Substitutions in a nanobody against a bacterial DUF952 protein

The target is a bacterial DUF952 domain-containing protein: MSAVAYKLVDRSEWTAALAAGAYAGSAVDLADGYIHMSTASQLAETARRHYAGKSDLVLVEVALAPLGDALKWEASRGGDLFPHLFAPLPATAGSPQRGLSVDAEGVMRFDDGAVGWP

The starting nanobody, numbered sequentially along its chain, is: QVQLVESGGALVQPGGSLRLSCAASGFTSDTIAMRWYRQAPGKEREWVATIPLFIPRAAYEDSVKGRFTISRDDARNTVYLQMNSLKPEDTAVYYCAKRTRRGAGGRTEESWGQGTQVTVSS

The predicted pose of the binder on its target:
Amino acid sequence: MSAVAYKLVDRSEWTAALAAGAYAGSAVDLADGYIHMSTASQLAETARRHYAGKSDLVLVEVALAPLGDALKWEASRGGDLFPHLFAPLPATAGSPQRGLSVDAEGVMRFDDGAVGWP
Amino acid sequence: QVQLVESGGALVQPGGSLRLSCAASGFTSDTIAMRWYRQAPGKEREWVATIPLFIPRAAYEDSVKGRFTISRDDARNTVYLQMNSLKPEDTAVYYCAKRTRRGAGGRTEESWGQGTQVTVSS
């Protein structure tokens, strides 16, 4: 089981979360009632399905152990288990952070020039 | 088992206000959020608002932001939808929903009320 999960976050929303001490979730997360995250193996498809054409993102790596009981592994699209967080995400849990965009074809393009995931 | 019972739907004029109530019995420890949906004639049911139990921030569909407010009264086991600045396009049957974690792997499920009619017409 992975020690970390990943979240694609609008840079402005993450900046606000750092100032506030916690990230409350994206619009979709709030609409659903919990924060969606992805494992390393799930992240590329998450980007393709949900982030195509979006810019000014940060990739937040989330340590899972400190989240305790608020972290649940739940079946989602396709029947695979996804990490869901039933609490705000402490801003300090997100490290390392990398800037990126996702192009129209759903490919992750990092600010440092890396293309694709992993 | 007693479900969700919506009330408060009425005929109102454009620009008016209305508060919907959802009496919820049978809340369980696996309840994660309460939501409102609406369904206009000839359209699919659409999400309107969510109040999560574990995240202190509500969420709204874009067309209702700033006009609608979802809230909870835990003492009364009741969820509300305060609707201000109502428009003809808000005309719909409004449904309360309870979102729960159930099943193998903790699948998310929803249960629904019977709905209450809101009509916005001059």

All structures and outcomes here are computed predictions rather than measurements, and real binding may differ.

Design 1. The binder's Arg35, in CDR1, hydrogen bonds to the backbone of target Ala31. What does R35F do?

Result: It ranks far worse than the starting design, which remains the incumbent, and yields no reliable pose. The phenyl ring cannot donate a hydrogen bond, so a polar anchor is probably lost.

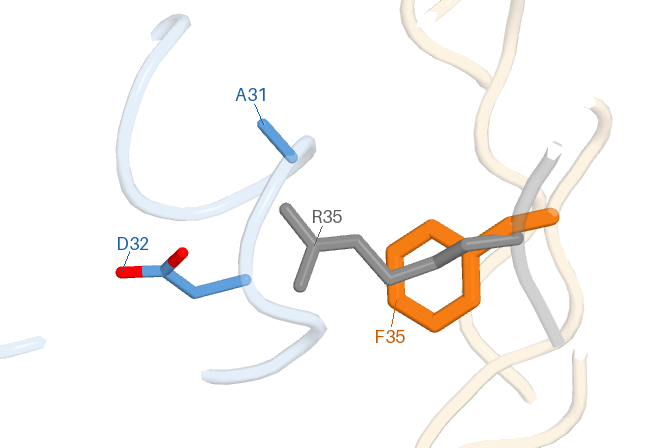
R35F beside target Ala31 and Asp32, with the old side chain in gray, the new one in orange and target residues in blue. Throughout, dashed lines are the polar contacts of just the one model drawn; some don't hold up in repeat predictions, and the text doesn't count them.

Design 2. Ile32, also in CDR1, rests against target Tyr34 and Phe86. How does I32T fare?

Result: The substitution is predicted to be very harmful, leaving the binder's placement uncertain. Threonine keeps the branched shape but is likely too small and polar for these two aromatic rings.

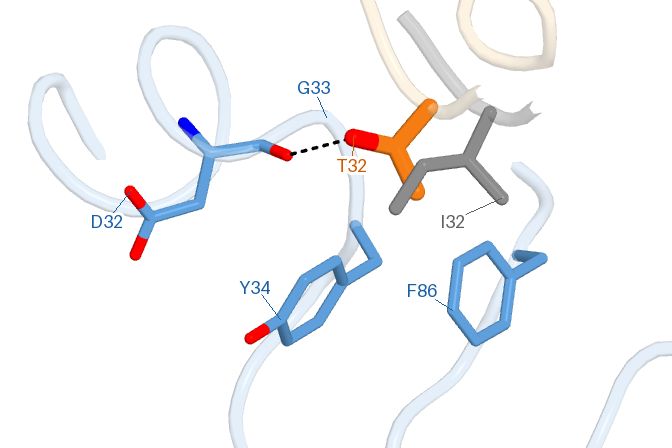
I32T with target Tyr34 and Phe86.

Design 3. Binder Ile32 touches target Tyr34 and Phe86, while Arg101 in CDR3 lies along target Lys72, Glu74 and Phe86, forming a salt bridge with the glutamate. What follows from I32E with R101K?

Result: The pair ranks far worse, with no dependable complex. Burying a carboxylate against aromatic rings is a plausible cause, though the two effects are not separated.

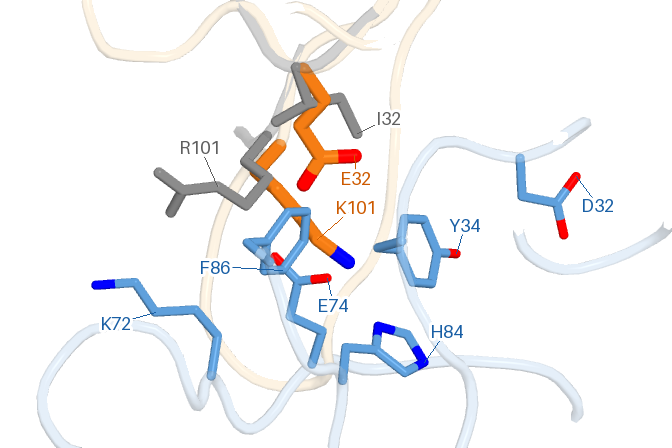
I32E and R101K overlaid on the incumbent's pose, with target Tyr34, Lys72, Glu74 and Phe86.

Design 4. Those same binder residues share target Phe86. What if R101K is paired with I32V?

Result: This design ranks worse than the incumbent. Val32 keeps target Phe86 but loses Tyr34, and Lys101 keeps target Lys72 and Phe86 but loses Glu74. The backbone hydrogen bond from binder Gly105 to target Ala75 also goes. Both new side chains may lack reach. Since design 3 also has Lys101, valine appears better tolerated than glutamate at position 32.

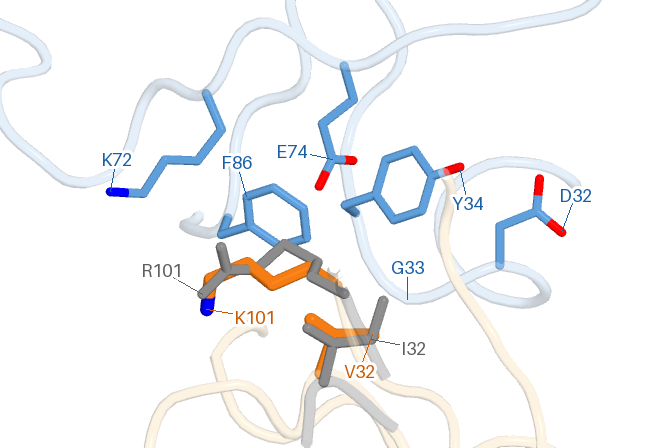
I32V and R101K with target Tyr34, Lys72, Glu74 and Phe86.

Design 5. Binder Ile32 sits on target Tyr34 and Phe86, whereas Thr108 in CDR3 only grazes target Tyr34 and Glu74. What is the effect of I32N with T108V?

Result: The combination is predicted to be very harmful, and its contacts cannot be trusted. Another polar residue at position 32 is the likely problem, although Val108 may contribute.

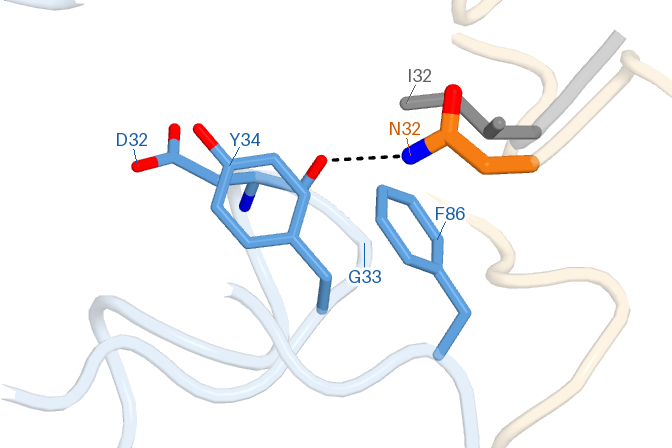
I32N with target Tyr34 and Phe86.

Design 6. Gly105 in CDR3 forms a hydrogen bond with target Ala75, backbone to backbone. What happens with G105F?

Result: It is predicted to be harmless, ranking about level with the incumbent, and is not carried forward. Phe105 gives up the hydrogen bond and meets target Trp73 and Leu81, while binder Thr108 settles against target Tyr34. The new packing may simply offset the lost bond.

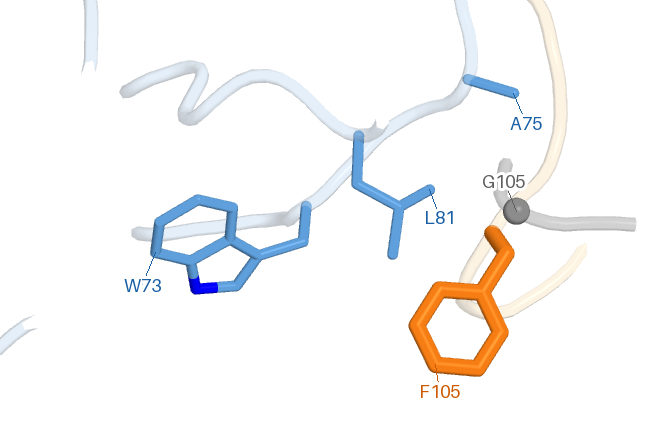
G105F with target Trp73, Ala75 and Leu81.

Design 7. Thr50 in CDR2 touches target Ala31 and hydrogen bonds to its backbone, and binder Arg101 pairs with target Glu74. How do T50L and R101L fare together?

Result: They rank far worse, and no clear binding mode emerges. Leucine can reproduce neither polar interaction, so either loss could be responsible.

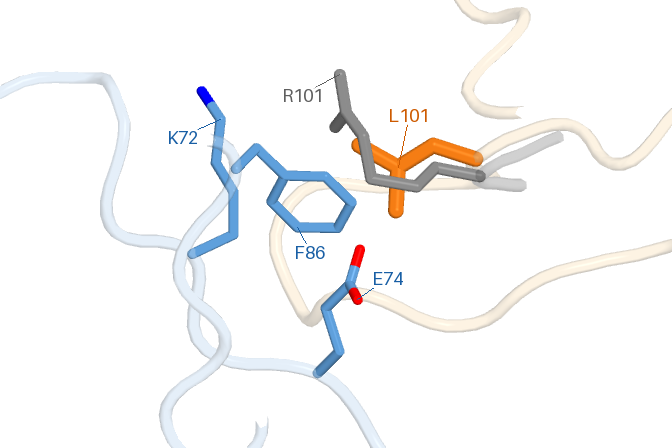
R101L overlaid on the incumbent's pose, with target Lys72, Glu74 and Phe86.

Design 8. In CDR2, Pro52 lies against target Gly33, and Arg57 against target Ala24 and Leu30. What do P52W and R57K do?

Result: Together they are predicted to be very harmful, with no convincing pose. Packing against a glycine means approaching the backbone closely, which may leave no room for tryptophan. The lysine's share is unknown.

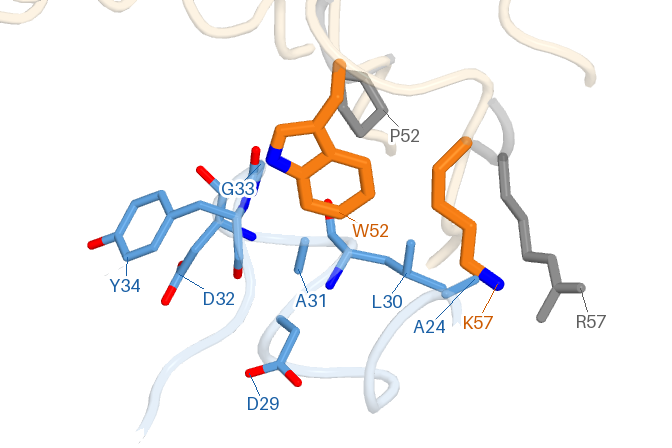
P52W and R57K overlaid on the incumbent's pose, with target Ala24, Leu30 and Gly33.

Design 9. Binder Thr50 bonds to target Ala31, and binder Arg101 spans target Lys72, Glu74 and Phe86. What about T50I with R101W?

Result: The design ranks far worse and cannot be placed reliably. As in design 7, hydrophobic residues replace both a hydrogen bond donor and a salt bridge partner, and their bulk apparently does not compensate.

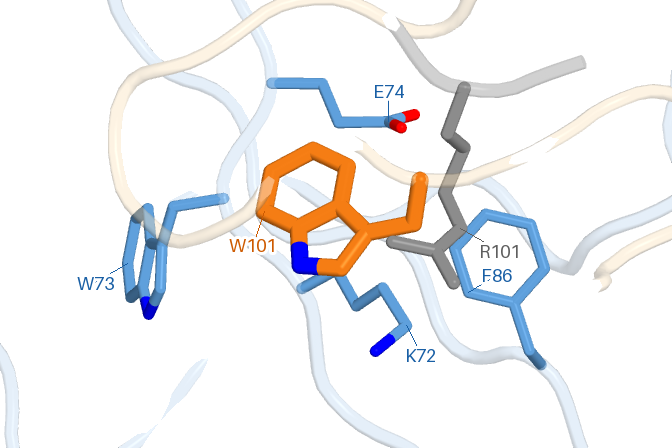
R101W with target Lys72, Glu74 and Phe86.

Design 10. Binder Pro52 contacts target Gly33, and binder Thr108 brushes target Tyr34 and Glu74. How does P52N with T108W compare?

Result: It ranks far worse, leaving the interface unresolved. Losing proline's rigidity may loosen CDR2, or tryptophan may crowd CDR3.

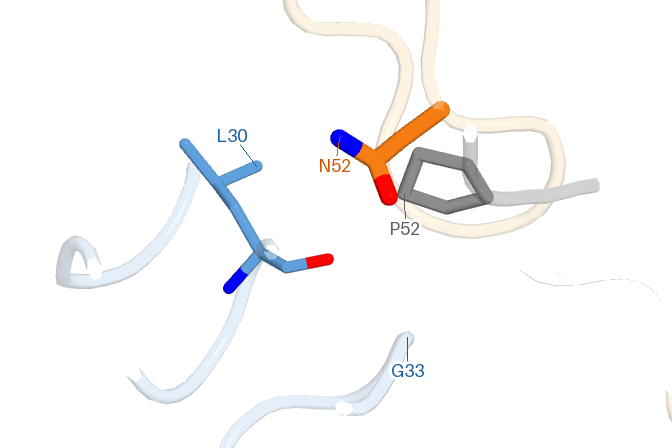
P52N with target Leu30 and Gly33.

Design 11. Binder Arg101 lies near both a like charge, target Lys72, and an opposite one, target Glu74. What does reversing its charge with R101D do?

Result: This substitution alone is predicted to be very harmful, and no trustworthy pose remains. Aspartate might attract the lysine, but it probably repels the glutamate and is too short to cover target Phe86.

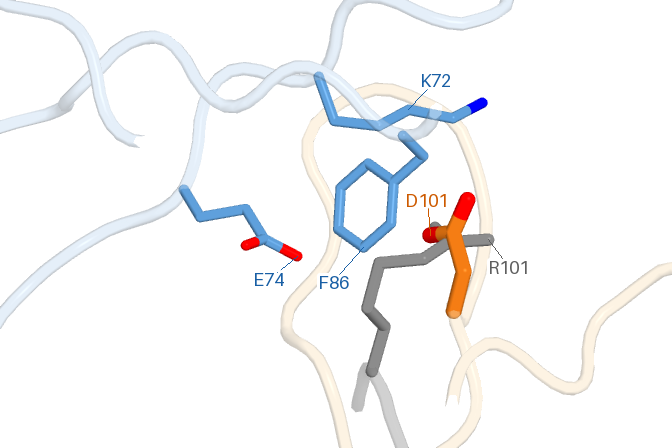
R101D with target Lys72, Glu74 and Phe86.

Design 12. Ile55 in CDR2 contacts target Ala24, Tyr34 and Ala87, and Arg107 in CDR3 leans on target Ala75. What comes of I55W with R107S?

Result: The pair ranks far worse, with the binder's position in doubt. Tryptophan may be too large for its site, and serine may sacrifice useful packing, but neither is tested alone.

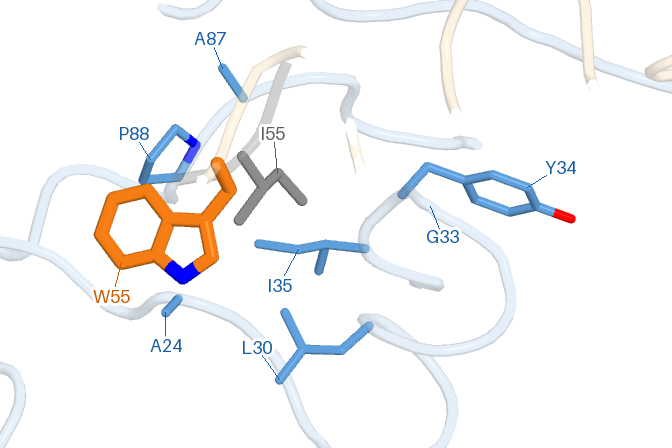
I55W with target Ala24, Tyr34 and Ala87.

Design 13. Phe54 in CDR2 packs against target Phe86. How does F54W rank?

Result: It ranks worse. Trp54 hydrogen bonds to the backbone of target Gly33 and touches target Gly33 through Ile35 and Phe86 through Pro88, while binder Ala59 gains target Ala31. However, binder Ile55 loses target Tyr34 and Ala87, and binder Pro56 loses target Pro88. The larger ring seems to win contacts at its neighbours' expense.

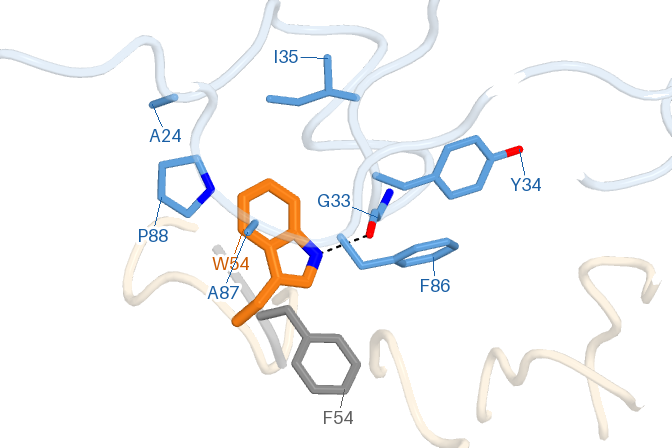
F54W with target Gly33, Tyr34, Ile35, Phe86, Ala87 and Pro88.

Design 14. Binder Thr108 makes only glancing contact with target Tyr34 and Glu74. What does T108I do?

Result: It is predicted to be helpful, and this design becomes the incumbent. Ile108 packs against target Tyr34, plausibly because a larger nonpolar side chain suits the ring. Elsewhere, binder Arg35 gains a salt bridge with target Asp32, which may also help, while binder Arg57 loses target Ala24.

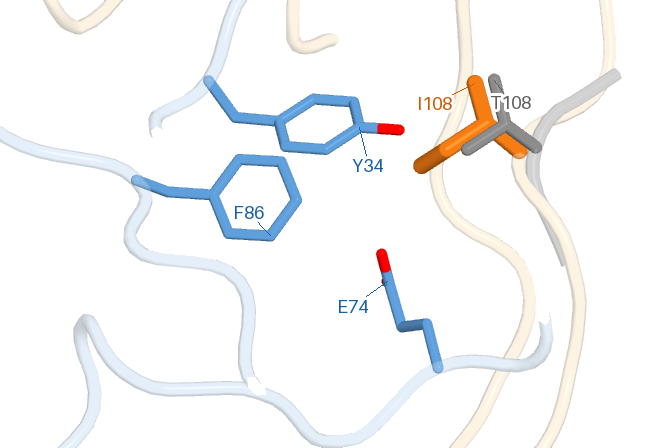
T108I with target Tyr34, Glu74 and Phe86.

Design 15. In the new incumbent, Arg101 still lies along target Lys72, Glu74 and Phe86, though without a clear salt bridge. What is the effect of adding R101Y?

Result: It is predicted to be harmful, so arginine stays. Tyr101 touches the same three residues, but binder Arg35 loses its salt bridge with target Asp32, and binder Arg107 leaves target Ala75. A flexible, positive side chain may suit this surface better than a rigid, neutral ring.

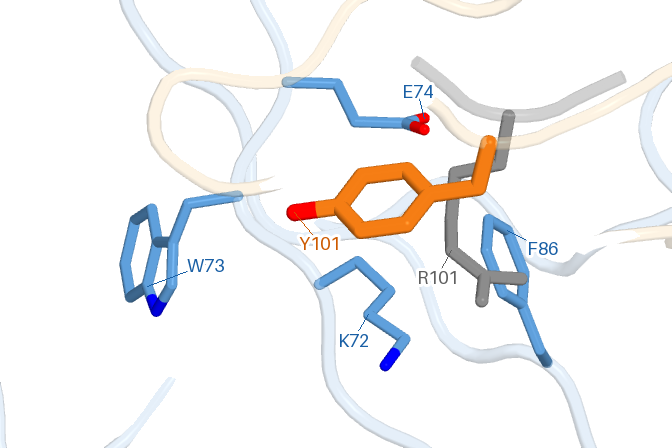
R101Y with target Lys72, Glu74 and Phe86.

Design 16. Binder Phe54 rests on target Phe86, and binder Pro56 now only skims target Pro88. How do F54Y and P56N fare?

Result: The design ranks better, and both substitutions join T108I in the incumbent. Tyr54 hydrogen bonds to the backbone of target Ala24 and touches the same six residues that Trp54 packs against, while Asn56 has no lasting target contact. Binder Pro52 gains target Leu30, and binder Ile55 loses target Tyr34 and Ala87. The new hydroxyl or a freer loop may help, but the contacts do not clearly explain the contrast with F54W.

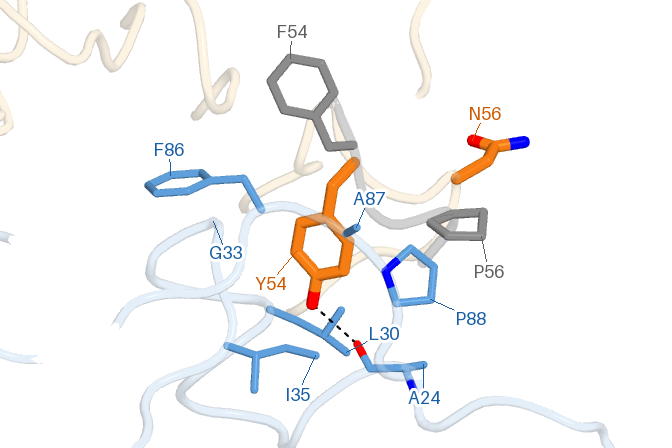
F54Y and P56N with target Ala24, Gly33, Phe86 and Pro88.

Design 17. Binder Ile55 now contacts only target Ala24, and binder Ile108 lies against target Tyr34. What happens with I55L and I108P?

Result: The pair is predicted to be helpful and is carried forward. Leu55 nestles among target Leu30, Gly33, Tyr34, Ile35, Ala87 and Pro88, while Pro108 hardly reaches target Tyr34. Binder Tyr54 gives up its hydrogen bond and its contacts with target Gly33 and Tyr34. In CDR3, the backbone of Gly103 gains hydrogen bonds to target Glu74 and Ala75. Leucine may fit the hydrophobic patch better and proline may steady CDR3, but neither can be credited alone.

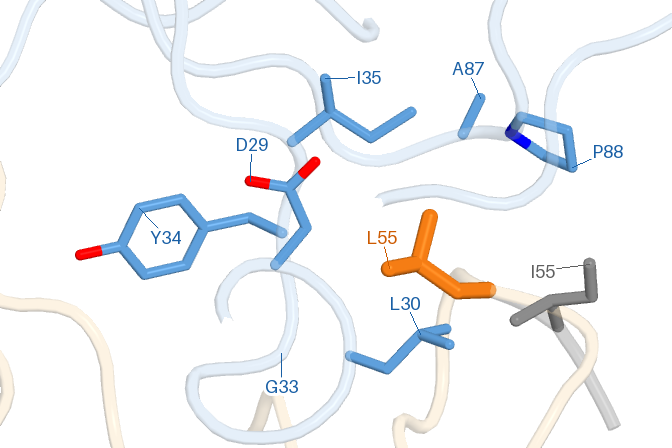
I55L with target Leu30, Gly33, Tyr34, Ile35, Ala87 and Pro88.

Design 18. Binder Pro52 sits against target Leu30 and Gly33. How does P52V compare?

Result: It ranks far worse, gives no credible pose and is dropped. Valine is similarly small and nonpolar, which suggests that proline's ring and its hold on the backbone are what matter.

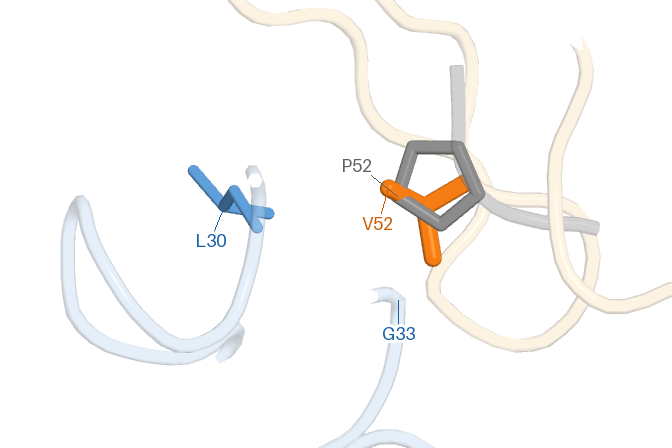
P52V with target Leu30 and Gly33.

The best overall is design 17, which differs from the start by F54Y, I55L, P56N and T108P. It ranks far better than the starting nanobody, and its interface is predicted with confidence. Its sequence is: QVQLVESGGALVQPGGSLRLSCAASGFTSDTIAMRWYRQAPGKEREWVATIPLYLNRAAYEDSVKGRFTISRDDARNTVYLQMNSLKPEDTAVYYCAKRTRRGAGGRPEESWGQGTQVTVSS

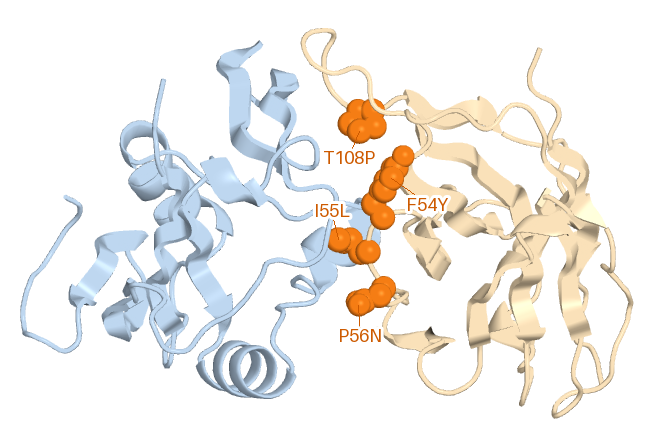
The whole final complex, with the target in pale blue, the binder in pale orange and side chains that differ from the start as orange spheres.

The predictions favor a binder that meets target Ala31 and Asp32 with polar side chains. In the final design, Arg35 and Thr50 hydrogen bond to the alanine's backbone, Arg99 bonds to the aspartate's backbone, and Arg35 also pairs with its charge. Binder Trp47, Arg57 and Ala59 pack around target Leu30 and Ala31. Near target Glu74, the preference is for a long, positive Arg101, accompanied by backbone hydrogen bonds from binder Gly103.

For the nonpolar contacts, the predictions favor fit over bulk: Ile32 against target Tyr34 and Phe86, a compact, rigid Pro52 against target Gly33, and Tyr54 on target Phe86 beside Leu55 in the patch around target Ile35 and Ala87. The support for Tyr54 and Leu55 comes from paired substitutions. Binder position 108 accepts isoleucine or, alongside Leu55, proline, and position 105 tolerates phenylalanine without benefit.

The predictions argue against smaller or polar residues at binder position 32, phenylalanine at 35, tryptophan at 54, and replacing Pro52 or Arg101. Hydrophobic replacements for Thr50 and tryptophan at 55 also look risky, though they appear only in pairs.